The target is cysteine dioxygenase type I.

Target sequence: MATSTQHRTAESGAAAAPPTTARLDALVAEIRGVVGRGMAPDVTAYLVGEKLAPHLGGDAGGDGAAGSGDGHGADALLTPAQREGDPERYRQHLLHAEPDGSFSIVALVWLPGQCTSVHDHVSWCVTGVHRGEEHERRYRLLPADEPGGSARLVATEDVVNPVGAVCGFAPPGDIHRVWNGCREKAISLHVYGADISRLGSSVRRVYELPADR

Starting minibinder sequence: MSEFRVRFKNSDEKIKTLAEVMAYMFQRFLEKVEEAAEDDEDPDEKIWELLEEFLENFEFLLERLLEKLEKQ

Predicted starting complex, target first:
Amino acid sequence: MATSTQHRTAESGAAAAPPTTARLDALVAEIRGVVGRGMAPDVTAYLVGEKLAPHLGGDAGGDGAAGSGDGHGADALLTPAQREGDPERYRQHLLHAEPDGSFSIVALVWLPGQCTSVHDHVSWCVTGVHRGEEHERRYRLLPADEPGGSARLVATEDVVNPVGAVCGFAPPGDIHRVWNGCREKAISLHVYGADISRLGSSVRRVYELPADR
Amino acid sequence: MSEFRVRFKNSDEKIKTLAEVMAYMFQRFLEKVEEAAEDDEDPDEKIWELLEEFLENFEFLLERLLEKLEKQ
């Protein structure tokens, strides 16, 4: 048995690099530069947000203020396959995993009504809306009302993030739920300070919602 | 208490966005100092650590703000 073929030694690995585009390669290089500075998570998230913002919407083939949507297919940030959703749940497309595990990038495709759990994150996160709108509810975990009681999860803010909007956040206090509240497909880009290809997701903890009624 | 969250509305609000991040960092620093002052351990040592971390990151952002102002 030629062990190299069965063990992928002579071929691309089992974690073969995802398909890429020239625009995605440029974004990855910019984020690599930011992450390589080794600054605090808040500073890193802010700087990553600065790099992500110009690539969203009009300049990346989606709806945007710059009006470059007309060049959608030719200069797209994402391949056609990376824009496809899943009717059963929101779909995650891995776009990049940095070899040293310092950051990764995914596209999330949201068909109407698809949502996440209420969760927080293992790392800093930067999200940017590439198509449609992304709805977000933020939460705060409060101490129990009584000694020995359970901590209380309360909603603090509802936000609608349009195309081109970028949000950066870092633990602690990054509890939220995200969904597509529109009738049209939405796509958002997410940069995490962790290797999603190994972890599977950025989620640290899933919170059970309080009784909303 | 404070949550780090910033919104970028494209590039036309870069200076405002950076200033908001710096204000958030300062507010967070003050909250951490308050928590340390309530700690039974050695609050002075903890506050020194918080100050050093804050100053390193805040100075970096201040330099970046100055660069943006010079480019206008």
């Amino acid at each position: 048995m030629a062990t190299s073929t069965q063990h992928r030694t002579a071929e691309s690995g089992a974690a073969a690099a995802p398909p890429t585009t020239a625009r995605l390669d440029a974004l990855v290089a910019e984020i690599r530069g930011v992450v390589g500075r080794g600054m605090a998570p808040d500073v890193t998230a802010y700087l990553v947000g600065e790099k992500l913002a110009p690539h969203l919407g009009g300049d990346a083939g989606g709806d945007g203020a710059a009006g470059s949507g007309d060049g959608h297919g030719a200069d797209a940030l994402l391949t056609p396959a990376q824009r496809e959703g899943d009717p059963e749940r929101y779909r995650q497309h891995l776009l990049h995993a940095e070899p040293d595990g310092s950051f990764s990038i995914v596209a999330l495709v949201w068909l109407p009504g698809q949502c996440t759990s209420v969760h927080d994150h293992v790392s800093w996160c930067v999200t940017g809306v590439h198509r449609g709108e992304e709805h977000e509810r933020r939460y705060r975990l409060l101490p129990a009302d009584e000694p020995g009681g359970s901590a209380r999860l309360v909603a603090t803010e509802d936000v609608v993030n349009p195309v081109g909007a970028v949000c950066g956040f870092a633990p602690p206090g990054d509890i939220h739920r995200v969904w597509n509240g529109c009738r049209e497909k939405a796509i958002s880009l997410h940069v995490y300070g962790a290797d999603i290809s190994r972890l599977g997701s950025s989620v640290r903890r899933v919170y059970e919602l309080p009784a909303d009624r | 208490m404070s949550e780090f969250r910033v919104r970028f509305k494209n590039s036309d609000e870069k200076i405002k966005t950076l200033a908001e991040v710096m204000a958030y960092m300062f507010q967070r620093f003050l909250e951490k100092v308050e928590e340390a002052a309530e700690d039974d351990e050695d609050p002075d040592e903890k506050i020194w650590e918080l100050l050093e971390e804050f100053l390193e990151n805040f100075e970096f952002l201040l330099e970046r703000l100055l660069e943006k102002l010079e480019k206008q």

All structures here are computer models, and every effect on binding is predicted from them rather than measured.

## Trial 1: F4D

Calculations indicate that F4D disfavors complex formation relative to the starting design, our first reference. In a binder loop, F4 rests against target D42, G168 and F169. The variant cannot be placed reliably, but aspartate plausibly costs hydrophobic contact while bringing a negative charge near target D42. The edit is dropped.

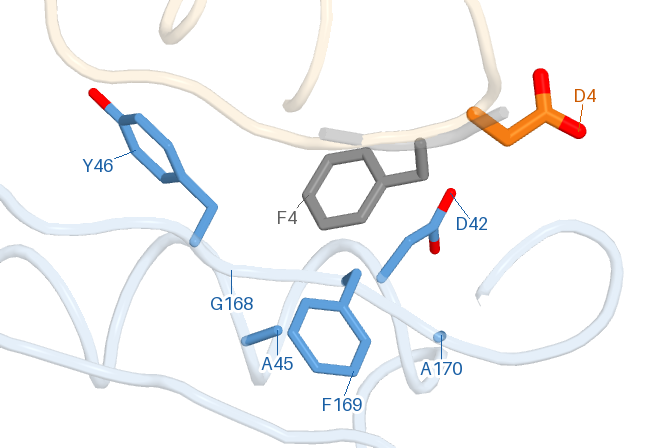
F4D near target D42, G168 and F169, with the old side chain gray, the new one orange and target residues blue. These views use one predicted model apiece and draw its polar contacts as dashes; the discussion ignores those that don't recur across predictions.

## Trial 2: T17L

The predicted outcome of T17L is a less stable complex. T17, on the binder's first helix, touches target Y46. Leucine may be too bulky here, though no dependable model of the variant confirms this. Threonine stays.

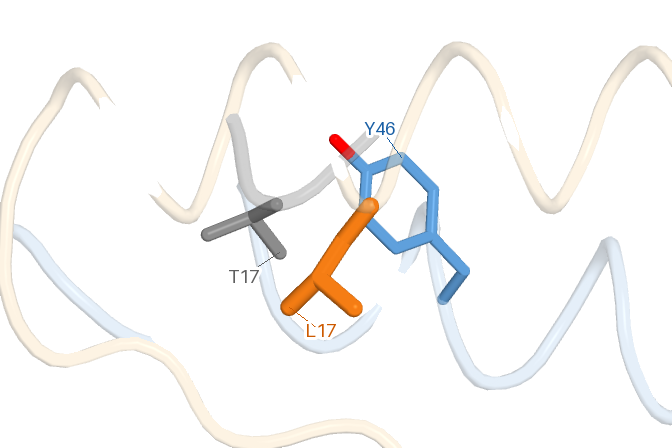
T17L beside target Y46.

## Trial 3: F4Y

With F4Y, the binder is predicted to be looser than the reference. Tyrosine adds only a hydroxyl to the ring that meets target D42, G168 and F169, yet the binding geometry becomes uncertain. Together with F4D, this suggests a site that tolerates polar groups poorly, and F4 remains.

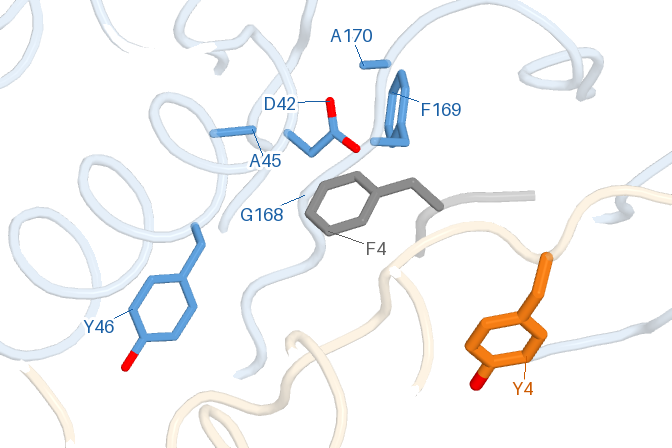
F4Y overlaid on the reference pose, near target D42, G168 and F169.

## Trial 4: R5G and F8I

The variant carrying R5G and F8I has lower computed affinity than the reference and is set aside. On the binder's strand, R5 forms a salt bridge with target E136 and lies against R138 and F169. Binder F8 contacts target Y46, G49 and V166, sharing a backbone hydrogen bond with V166. Glycine removes the charged side chain and isoleucine removes the ring. Either could matter, and the new contacts are unresolved.

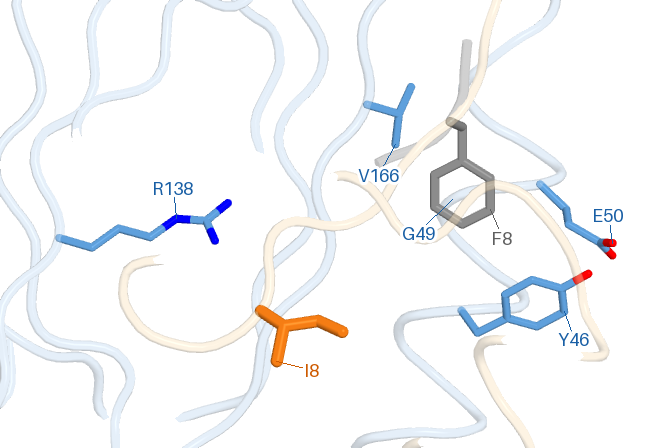
F8I overlaid on the reference pose, near target Y46, G49 and V166.

## Trial 5: N57F

As for N57F, the binder is expected to hold the target more loosely. N57, on the binder's second helix, sits against target M39 and V43 and hydrogen-bonds to the backbone of A40. The variant has no trustworthy placement, but a phenyl ring cannot supply a side-chain hydrogen bond and may crowd the site. Asparagine is retained.

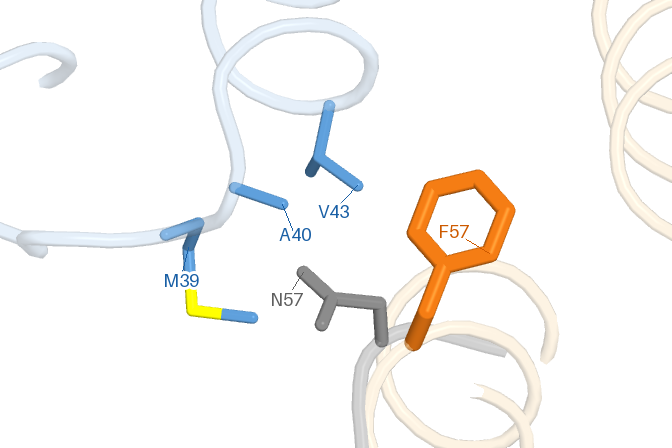
N57F overlaid on the reference pose, near target M39, A40 and V43.

## Trial 6: M25L

The M25L variant's predicted affinity rises above the reference. On the binder's first helix, methionine and leucine both contact target V43, while elsewhere binder F8 gains contact with target E50. The less flexible leucine may fit this nonpolar spot at a smaller entropic cost. M25L enters the reference.

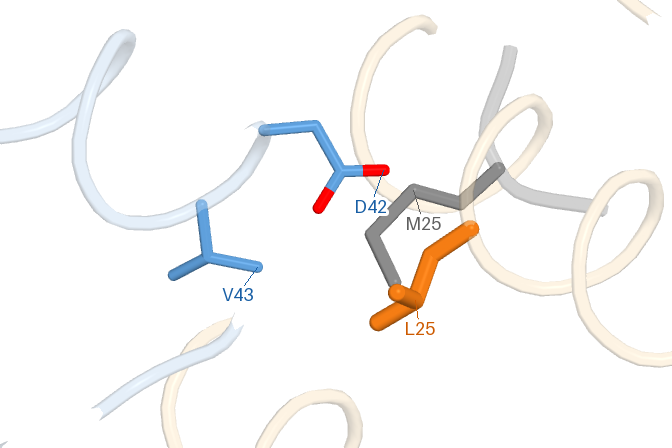
M25L beside target D42 and V43.

## Trial 7: E34A and F60V

Calculations indicate that E34A and F60V together favor complex formation. Position 34, on the binder's first helix, has no lasting target contact before or after. On the second helix, F60 touches target R37, M39 and L47, whereas valine keeps only R37 and M39. A smaller side chain may sit more comfortably, or alanine may steady its helix, but the effects cannot be separated. Both edits are carried forward.

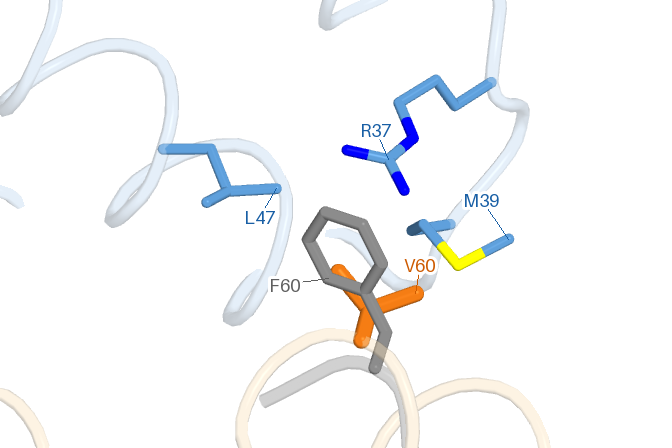
F60V near target R37, M39 and L47.

## Trial 8: D39N

The modelled outcome of D39N is a complex of about the same stability. Neither side chain at this binder loop position engages the target consistently. A contact appears between binder K9 and target A165 without evident benefit, and the reference stands.

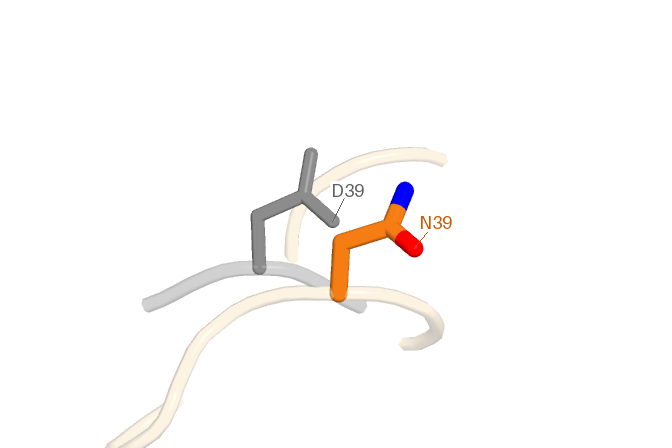
D39N, with no target residue close enough to draw.

## Trial 9: R5A and V6K

With R5A and V6K, the binder is predicted to be far looser than the reference. Alanine cannot reproduce binder R5's salt bridge to target E136. Next along the strand, binder V6 lies against target G168 and pairs with its backbone, an arrangement that a long, charged lysine might disturb. Without a reliable bound structure, both explanations are tentative. Neither edit is kept.

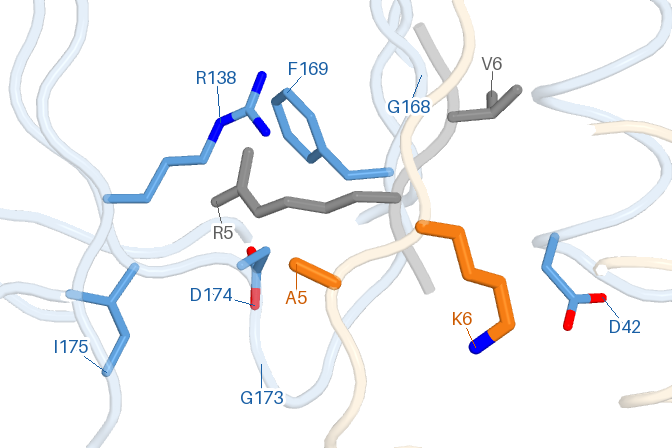
R5A and V6K near target R138, G168 and F169.

## Trial 10: R5A and F8L

The variant combining R5A and F8L has much lower computed affinity than the reference and is discarded. Binder A5 loses the salt bridge to target E136 and only grazes R138, G168 and F169. Binder L8 preserves phenylalanine's partners, including the backbone bond to target V166. Elsewhere, binder E3 loses a salt bridge to target R140, and binder R7 trades a hydrogen bond to target N161 for a salt bridge with E157. These changes point toward R5A as the costlier edit, although it is not tested alone.

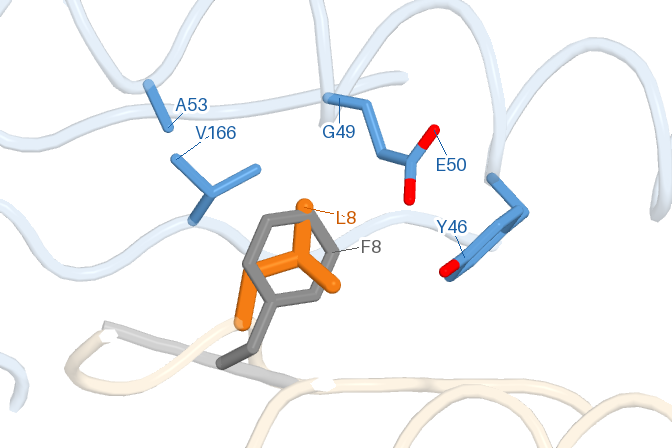
F8L near target Y46, G49, E50 and V166.

## Trial 11: L18V

As for L18V, the binder is expected to grip the target more tightly. Both side chains reach target Y46 from the binder's first helix, so the contacts alone do not explain the gain. Perhaps the shorter valine accommodates the ring better. This variant becomes the reference.

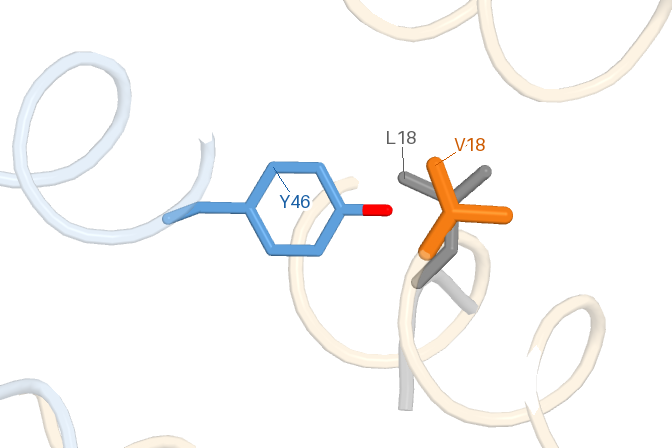
L18V beside target Y46.

## Trial 12: L55K

The L55K variant's predicted affinity stays about level with the reference. Neither leucine nor lysine at this position on the binder's second helix makes sustained target contact, which may be why a charge is tolerated. The edit is not adopted.

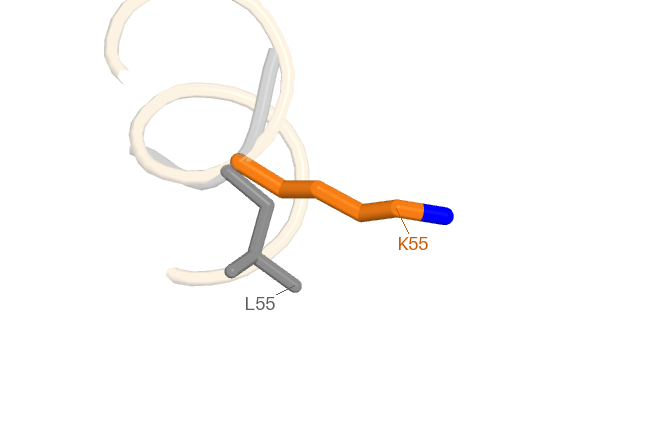
L55K, with no target residue near enough to show.

## Trial 13: F4M and K68Y

Calculations indicate that F4M with K68Y strongly disfavors complex formation. Where binder F4 nestles against target D42, G168 and F169, methionine merely brushes A45 and G168. On the binder's second helix, K68's salt bridge to target E50 gives way to hydrogen bonds from tyrosine to target Y46 and E50. Binder E3 also loses its salt bridge to target R140. Poorer packing and lost charge pairing could both contribute, and both edits are dropped.

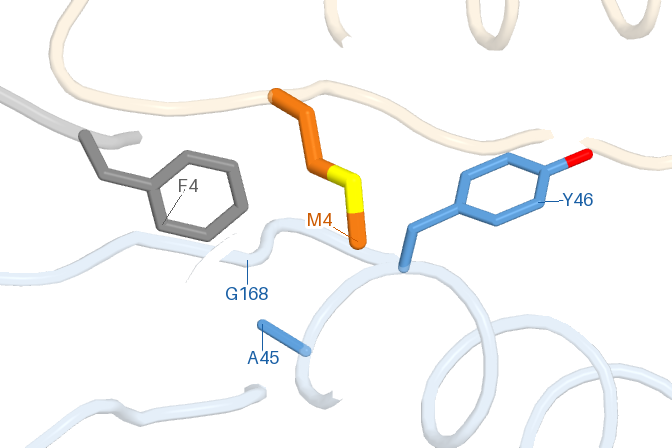
F4M near target A45, Y46 and G168, with the reference binder overlaid on the new pose.

## Trial 14: R5A and V6K

The predicted outcome of R5A and V6K, now on the reference containing V18, is a greatly destabilized complex. Again no dependable placement emerges. Presumably the helix edit cannot compensate for disturbing the strand's contacts with target E136 and G168. The reference is unchanged.

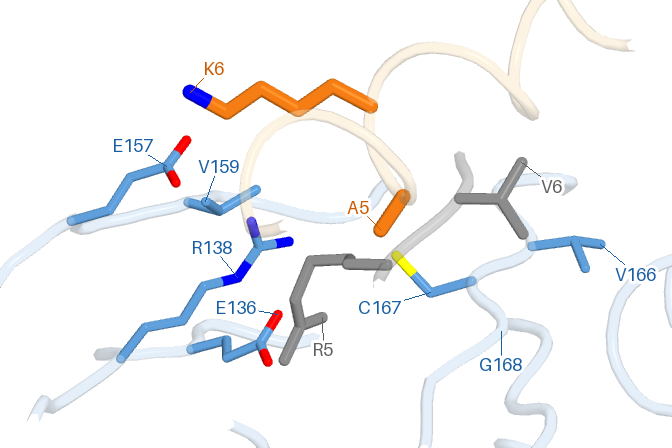
R5A and V6K overlaid on the reference pose, near target E136, R138 and G168.

## Trial 15: E63D

With E63D, modelled binding is on par with the reference. E63, on the binder's second helix, only skims target R37, so the shorter aspartate probably sacrifices little by losing touch. Binder R7 gains a hydrogen bond to the backbone of target V160, with no clear advantage. Glutamate stays.

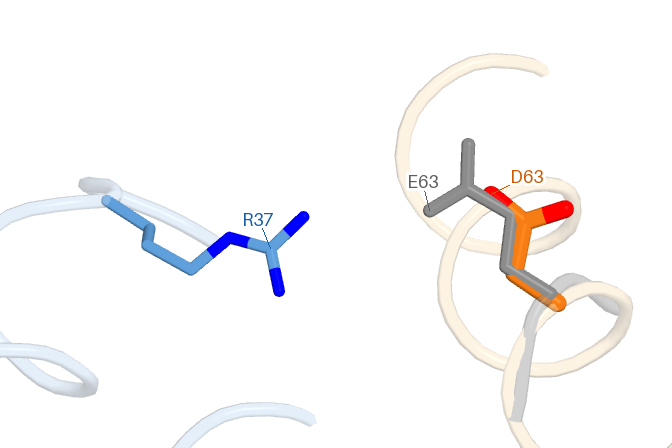
E63D beside target R37.

## Trial 16: V6M and L61I

The variant bearing V6M and L61I roughly matches the reference in computed affinity. Binder M6 keeps the packing and backbone bond with target G168 and also reaches Y46. On the second helix, binder I61 touches target V43 and Y46, as leucine does. Among other shifts, binder F8 exchanges target E50 for A53, and binder R7 and K9 pick up target V160 and P162, respectively. Nonpolar replacements that preserve strand pairing seem tolerated here, but neither is carried forward.

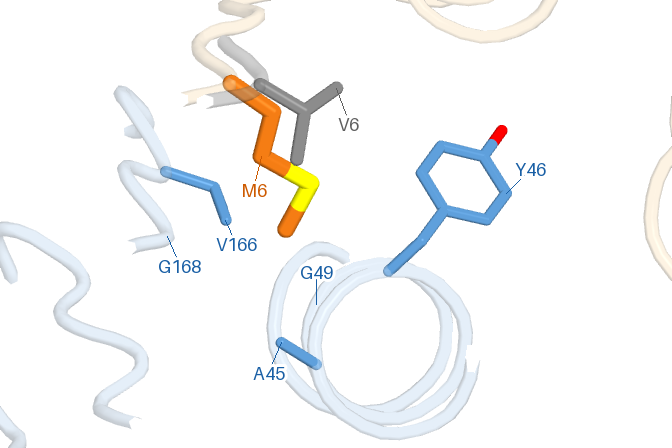
V6M near target Y46 and G168.

## The resulting design

The best design is the reference from trial 11, carrying L18V, M25L, E34A and F60V. It is predicted to bind far better than the start, and its interface is modelled with confidence.

Final sequence: MSEFRVRFKNSDEKIKTVAEVMAYLFQRFLEKVAEAAEDDEDPDEKIWELLEEFLENFEVLLERLLEKLEKQ

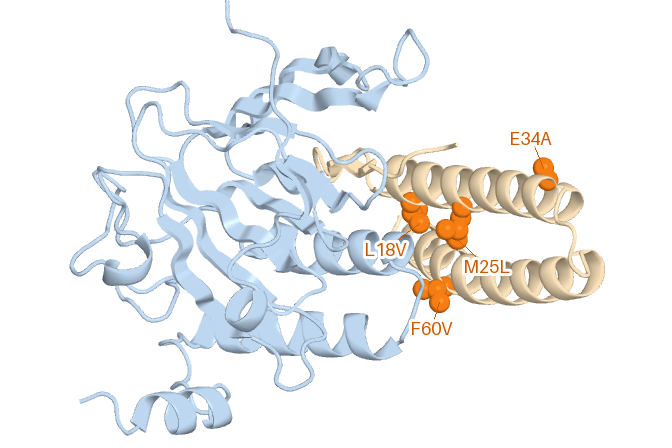
The final complex, with the target pale blue, the binder pale orange and side chains that differ from the start as orange spheres.

## What this target wants

The predictions favor a binder strand whose positions 6 and 8 pair with the backbone of target G168 and V166. Around that pairing, they favor phenylalanine at binder position 4, arginine at 5 facing target E136, and a large nonpolar residue at 8. The evidence for 5 and 8 comes only from combined edits.

On the binder's helices, the predictions favor modestly sized side chains: T17 and V18 against target Y46, L25 against target V43, and possibly V60 against target R37 and M39. The best model also keeps binder N57 bonded to the backbone of target A40, and binder R64 and K68 paired with target E50.

They argue against polar replacements at binder position 4, bulky hydrophobic ones at 17 and 57, and combinations that remove R5. Single edits at positions with little or no target contact, such as binder 39, 55 and 63, leave predicted binding much as it is.